# Fitting a minibinder to a plant C2 domain

The surface this binder covers is made mostly of loops, with a little strand alongside. It carries several lysines and arginines, a tryptophan, and a short run of serine, glycine, arginine and proline. It belongs to a C2 domain-containing protein from Pentapetalae, a large group of flowering plants.

Target sequence: MAYELEVTLSSAKDLKNINWRYGPIRPYIVVWIDPNHKVTSRVDDEGDTSPEWNQSLIVPLVHPIEEATLFIDVVHYSSPDEDTKPLIGSAKVDLCDIVDDVGIGARVTRSLKLKRPSGRPHGKLELEIMVRDHRYRGPEPYPTPQHVEYNAPPYPYGQPAPYGEKEERVRRNGDGVGNRCSSRGGGWYSIS

The binder has 64 residues, and its two main helices are called helix 1 and helix 2 here.

Starting design: NEEKEKIKKELDKEQDIIDDSIKEIAKELKKKTGGKYAKIINYIANYLEELADMYYKKQVKKLQ

Predicted structure:
Amino acid sequence: MAYELEVTLSSAKDLKNINWRYGPIRPYIVVWIDPNHKVTSRVDDEGDTSPEWNQSLIVPLVHPIEEATLFIDVVHYSSPDEDTKPLIGSAKVDLCDIVDDVGIGARVTRSLKLKRPSGRPHGKLELEIMVRDHRYRGPEPYPTPQHVEYNAPPYPYGQPAPYGEKEERVRRNGDGVGNRCSSRGGGWYSIS
Amino acid sequence: NEEKEKIKKELDKEQDIIDDSIKEIAKELKKKTGGKYAKIINYIANYLEELADMYYKKQVKKLQ
Repeated sequence: MAYELEVTLSSAKDLKNINWRYGPIRPYIVVWIDPNHKVTSRVDDEGDTSPEWNQSLIVPLVHPIEEATLFIDVVHYSSPDEDTKPLIGSAKVDLCDIVDDVGIGARVTRSLKLKRPSGRPHGKLELEIMVRDHRYRGPEPYPTPQHVEYNAPPYPYGQPAPYGEKEERVRRNGDGVGNRCSSRGGGWYSIS
Repeated sequence: NEEKEKIKKELDKEQDIIDDSIKEIAKELKKKTGGKYAKIINYIANYLEELADMYYKKQVKKLQ
């Protein structure tokens, strides 16, 4: 059984302008469950510390739902002349919390507190999440060839992300639910 | 617990003050030098922000 996650990125508020030395921030979002399959939003060039994306992304769900965590980075798209470290803030969502709240196939809105790389809270991210069966996604529209500009995969942080960062970000589970979704575990098992 | 949360909130406030102070000092220095030394002023400001972050992380770690 193949599930996927639809993440609809609405907006953020009160982001830290980590680029204040050079100008406004130009935030975009990176989301993933498996760090080898990260998905990137468009860049917001207009809202500075209160961006809006209004964009839906599809994140592959390659792990059992009860063990899966959605990781979210808010990132400044740096110009070559800026030496700003690009990570603005991070959040995570355990998918069992989504399924326990609304079940598979339903949308839920979340307002997530963002944490800066130091661990200090700053800003909030508004999004919608839906876990769905991959077979229920309608036919993809005809693909529009996209010459990669701002939705390019790899990290546009200005430095390569070490693979170890995913494990370190997972270690920040002091605010997450640490146990499995036993109350709904039987209802959404993958059938392989 | 509740006491650790209060201490954490105070650390967050202190860090905000430090961040704002670094920014204001950098702005004033750029003004007084007519922008001539902006690159080194930005370098110094960035360095101070990194030191403040290191101090903050150390203080938060003591609460755990």

Every structure and outcome below is computed, and none is measured. A script picks the changes, and each trial is built on and compared with the current lead, the best design up to that point. At first that is the starting design, which the model cannot place on the target with confidence.

## Trial 1: E49W

With E49W in helix 2, predicted affinity falls. Neither version settles into a reliable pose, so there are no contacts to explain the cost of trading an acid for a bulky aromatic ring. The starting design remains the current lead.

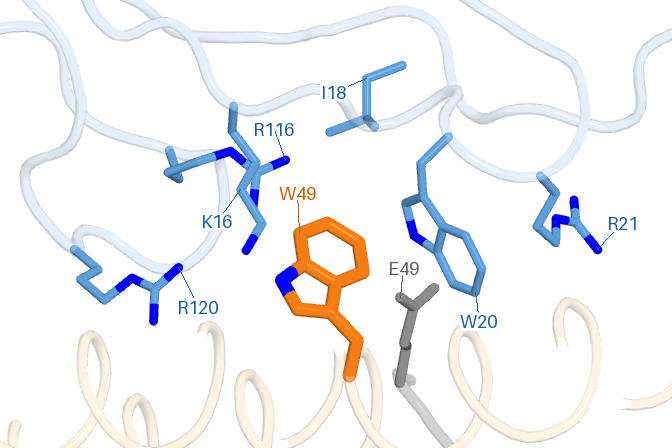
E49W near target K16, W20, R21, R116 and R120, with the old side chain in gray, the new one in orange and target residues in blue. In every panel, a dashed line is a polar contact in that particular model; a bond that most other predictions lack is treated as absent in the text.

## Trial 2: E49Y and E50L

Changing two neighbors in helix 2, E49Y and E50L, gives a predicted loss. The binder's position is still uncertain. Like trial 1, this removes negative charge, which may be unhelpful against a basic surface, but the two changes cannot be judged separately. Neither is kept.

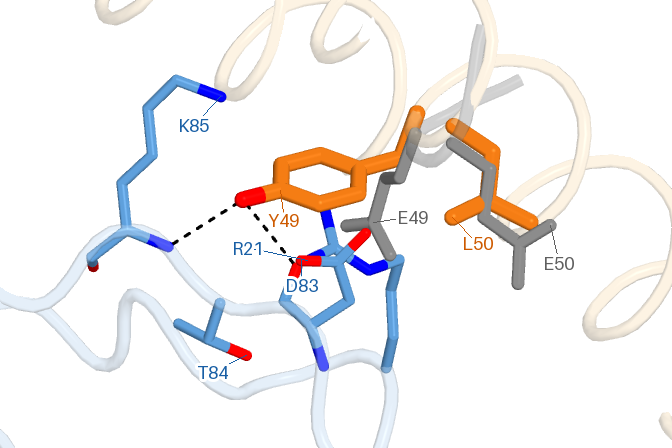
E49Y and E50L near target R21, D83, T84 and K85, with the old binder laid onto the new pose.

## Trial 3: D12E

D12E in helix 1 leaves computed binding about where it was. The side chain grows by one carbon and keeps its charge, and the binder still has no dependable placement. The current lead stands.

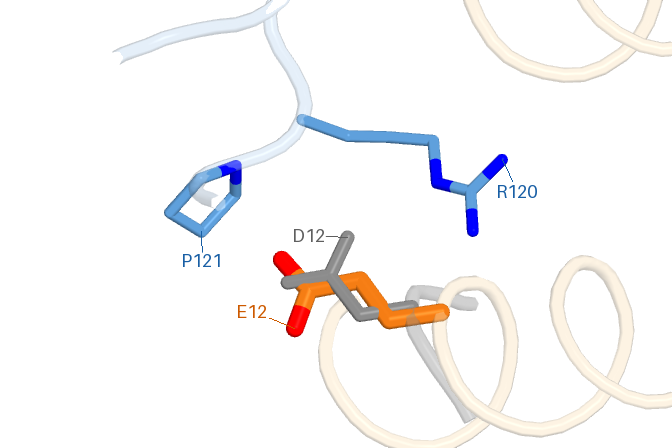
D12E beside target R120 and P121.

## Trial 4: Q15V

Q15V, also in helix 1, produces a large predicted gain. The binder now takes a confident pose, with V15 resting against target R120. An arginine has a hydrocarbon stem beneath its charged tip, and a compact, nonpolar valine plausibly suits that stem better than a long, polar glutamine. This design becomes the current lead.

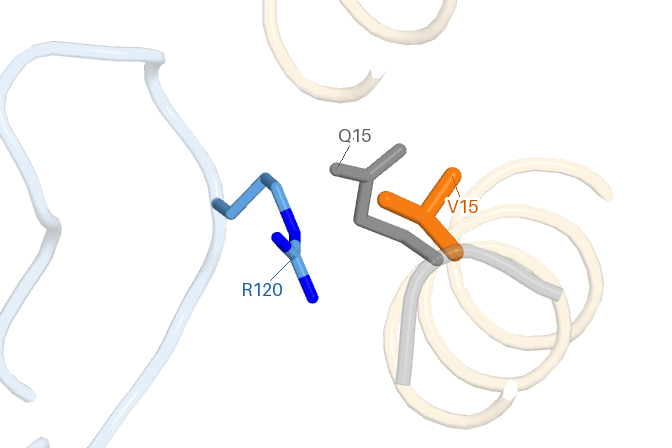
Q15V beside target R120.

## Trial 5: D12Y and A26L

When D12Y and A26L are made together in helix 1, computed binding goes down sharply. In the current lead, D12 forms a salt bridge with target R120 and touches P121, while A26 lies against target W20. The variant has no reliable pose. Tyrosine removes a charge and leucine may crowd the tryptophan, so either could be responsible. Both are dropped.

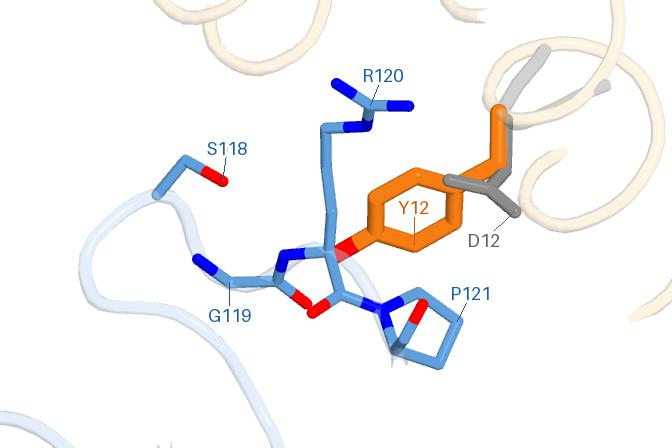
D12Y near target S118, G119, R120 and P121, with the variant laid onto the earlier design's pose.

## Trial 6: D12L and Y56M

The variant with D12L and Y56M is predicted to bind far worse. Again the model can no longer place the binder. Leucine cannot make D12's salt bridge with target R120, and methionine replaces the flat helix 2 ring that leans on the same arginine. Disturbing two of its partners at once may be too much, and the current lead is unchanged.

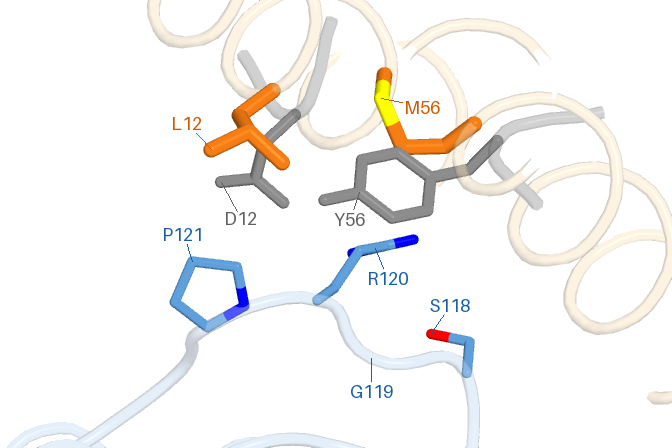
D12L and Y56M around target S118, G119, R120 and P121.

## Trial 7: D12E, K23E and K57Q

Combining D12E, K23E and K57Q makes predicted affinity rise steeply. K23 only lay against target W20, whereas E23 keeps that contact, hydrogen bonds to W20 and forms a salt bridge with target K16. E12 still touches target P121 but lacks D12's bridge to R120, and Q57 sits against target S118 as K57 did.

Elsewhere, binder D20 takes over from D19 in pairing with target K16, Y56 reaches target S118, and binder D53 loses its bridge to target R116. Removing two lysines should suit a basic surface, and E23 has the clearest new contacts, but this trial cannot divide the credit. All three changes enter the current lead.

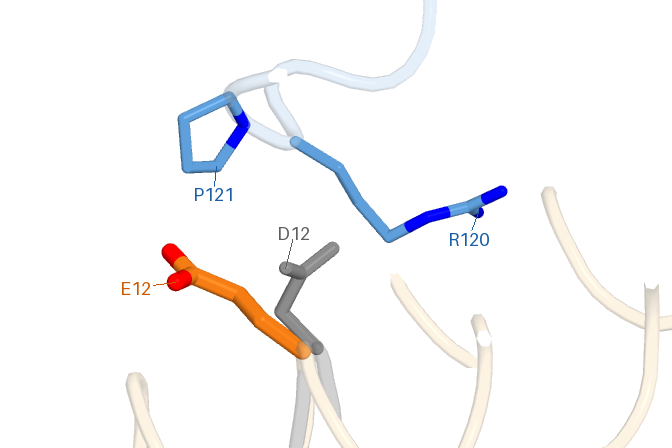
D12E beside target R120 and P121, with the old binder laid onto the new pose.

## Trial 8: N46L and A52T

With N46L and A52T in helix 2, the design outperforms the current lead in silico. L46 lies against target R21 as N46 did, perhaps making a better nonpolar match for the arginine's stem. T52 just grazes target R120, where A52 had no lasting contact.

The pose also shifts. V15 gains a backbone hydrogen bond to target R120, and Q57 hydrogen bonds to the backbone of target S118. Binder D20 and E50 lose their salt bridges to target K16 and K85, respectively, and E23 loses its hydrogen bond to target W20. The benefit may lie in this overall reseating, and both changes are carried forward.

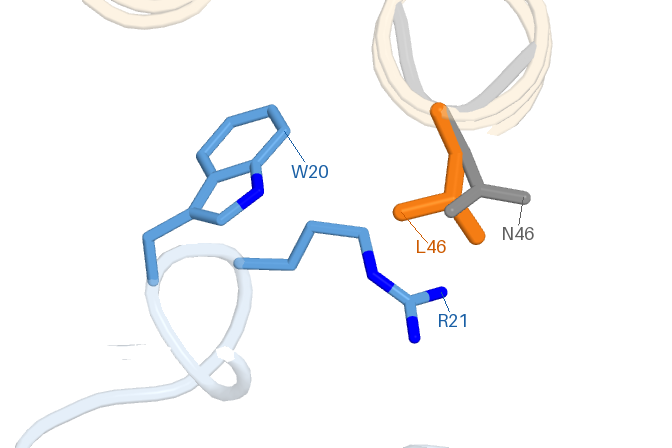
N46L near target W20 and R21, with the old binder laid onto the new pose.

## Trial 9: E23M, L46W and Y56L

E23M, L46W and Y56L together bring a large predicted loss. Methionine cannot keep E23's salt bridge with target K16, tryptophan adds bulk where L46 meets target R21, and leucine replaces the ring covering target G119 and R120. No confident placement survives. Any of the three could be at fault, and none is kept.

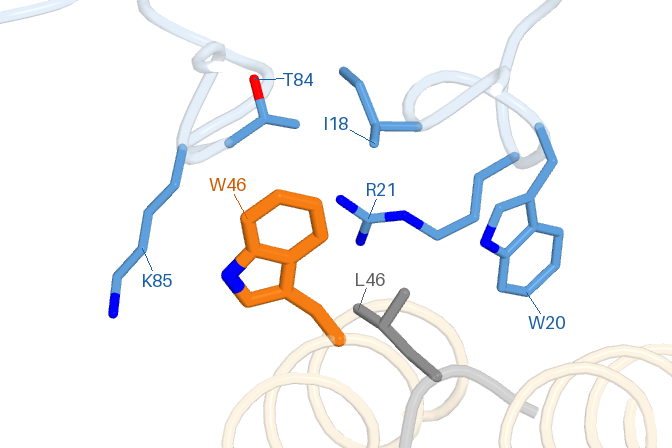
L46W among target I18, W20, R21, T84 and K85.

## Trial 10: E10R

After E10R in helix 1, predicted affinity holds roughly steady. Neither side chain makes a persistent contact with the target, which probably explains why even a charge reversal passes unnoticed. The current lead keeps E10.

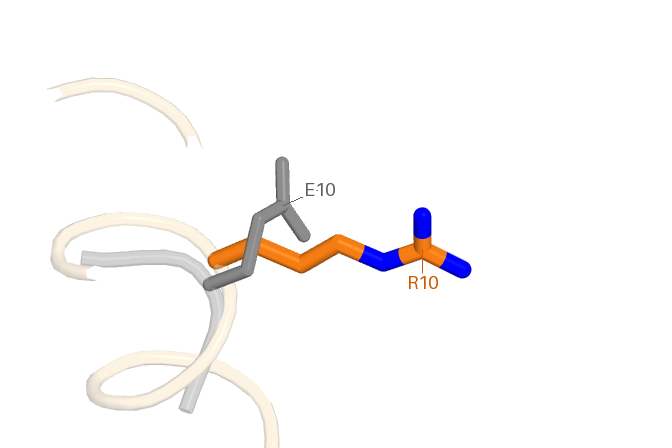
E10R, with no target residue close enough to be drawn.

## Trial 11: N1S and E50D

N1S and E50D make little difference to computed binding. Position 1, in a loop at the start of the chain, stays out of the interface. E50 only brushes target K85, and the shorter aspartate loses that contact as the pose shifts. It seems to have been worth little, and the current lead stays.

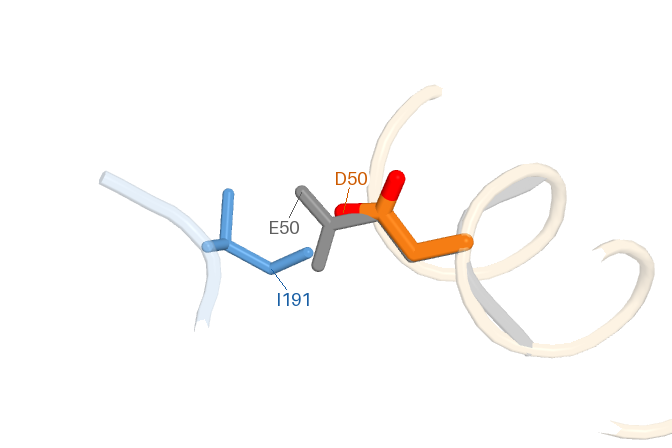
E50D with target I191, with the old binder laid onto the new pose.

## Trial 12: E24K

The E24K variant is predicted to bind about as well as the current lead. Although it adjoins E23 in helix 1, position 24 has no stable target contact as either an acid or a base. Neighbors on a helix point about 100 degrees apart, so they can play very different roles. The change is not adopted.

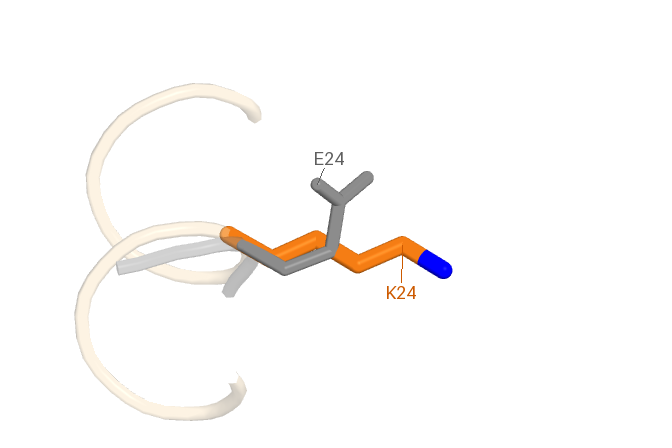
E24K, with no target residue near enough to show.

## Trial 13: V15D

With V15D, predicted affinity falls a long way. Aspartate still lies against target R120, but it forms no salt bridge, and the backbone hydrogen bond is gone. An acid beside an arginine sounds attractive, yet valine beats both glutamine and aspartate here, which suggests that this position needs nonpolar packing. V15 stays.

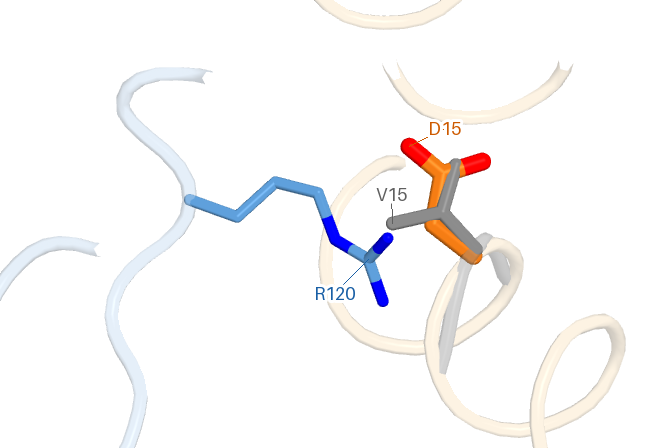
V15D beside target R120, with the old binder laid onto the new pose.

## Trial 14: E5K and E23K

A design carrying E5K and E23K underperforms by a wide margin in silico. Position 5 has no regular target contact before or after. K23 still touches target W20, but it puts a positive charge next to target K16 where there was a salt bridge. That repulsion is the likelier cause and agrees with trial 7, though position 23 is not changed alone in either. Both changes are discarded.

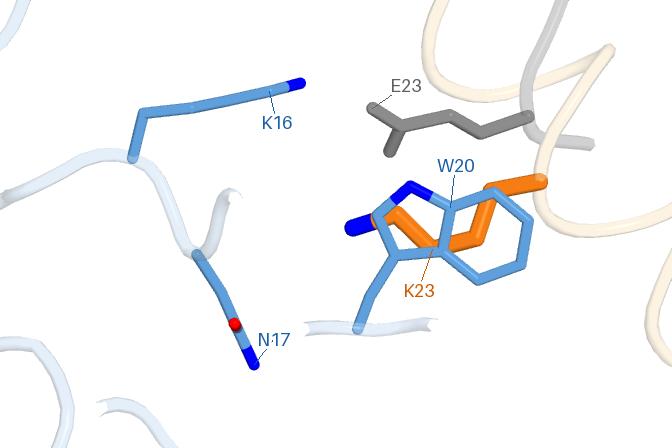
E23K near target K16, N17 and W20.

## Trial 15: K4L and E50G

Computed binding is essentially unchanged by K4L and E50G. Neither lysine nor leucine engages the target from position 4, and glycine gives up E50's faint contact with target K85. As in trial 11, that contact looks dispensable. The current lead is retained.

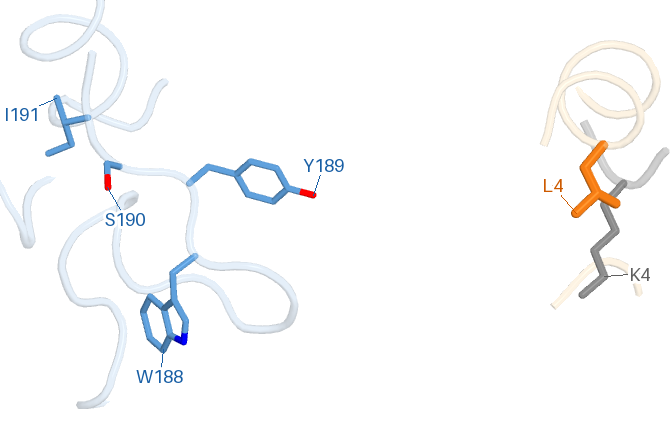
K4L with target W188, Y189, S190 and I191.

## Trial 16: D19N

D19N in helix 1 sends computed binding far down. D19 forms salt bridges with target R116 and R120, while asparagine, similar in shape but neutral, only skims R120. The pose shifts, costing V15 its backbone hydrogen bond to R120 and E49 its hydrogen bond to target W20. Binder D20 regains its bridge to target K16 and E23 its hydrogen bond to W20, without making up the difference. The charge at 19 appears to anchor the arrangement, so D19 stays.

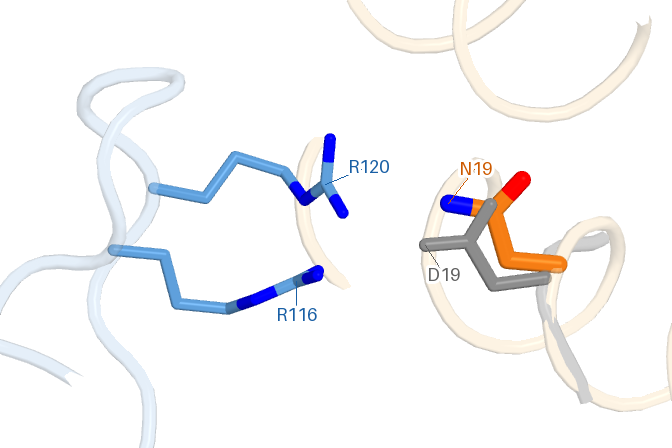
D19N near target R116 and R120, with the old binder laid onto the new pose.

## The final design

The best design overall comes from trial 8 and carries D12E, Q15V, K23E, N46L, A52T and K57Q. It has a confident modelled interface and is predicted to bind far better than the start.

Final sequence: NEEKEKIKKELEKEVDIIDDSIEEIAKELKKKTGGKYAKIINYIALYLEELTDMYYQKQVKKLQ

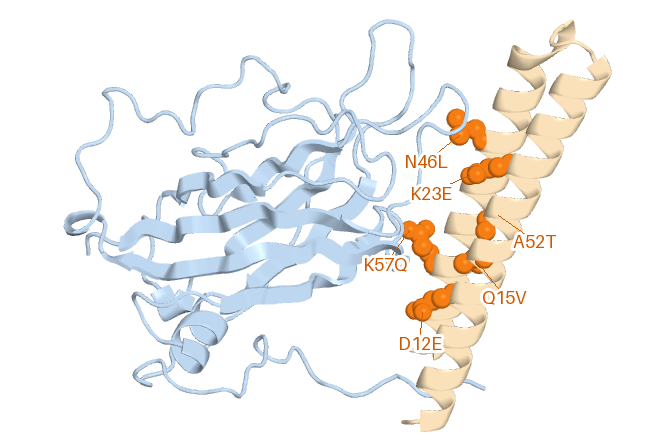
The whole final complex, with the target in pale blue, the binder in pale orange and side chains that differ from the start as orange spheres.

## What this target wants

The predictions favor a binder that surrounds target R120 with both acids and packing groups. Binder D16, D19 and D53 supply the salt bridges, with D19 also reaching target R116, while V15 and Y56 pack against R120. Single changes give the firmest support to a small nonpolar side chain at 15 and a negative charge at 19. Nearby, E12 meets target P121 and Q57 hydrogen bonds to the backbone of S118.

Around target K16 and W20, the favored design has acids at binder positions 23 and 49, with small alanines at 26 and 45 against the tryptophan. Binder N42 and L46 cover target R21. These preferences are less certain, since they rest on grouped changes, an unplaced binder or contacts alone.

The predictions argue against a polar or acidic replacement for V15, a neutral residue at 19 and a lysine facing target K16. More tentatively, they discourage hydrophobic replacements at 12, 23 and 49, extra bulk at 26 and 46, and removing the ring at 56. Changes at binder positions 1, 4, 10, 24 and 50 have little computed effect on the docked design. Charge seems to matter most where it directly faces one of the target's basic side chains.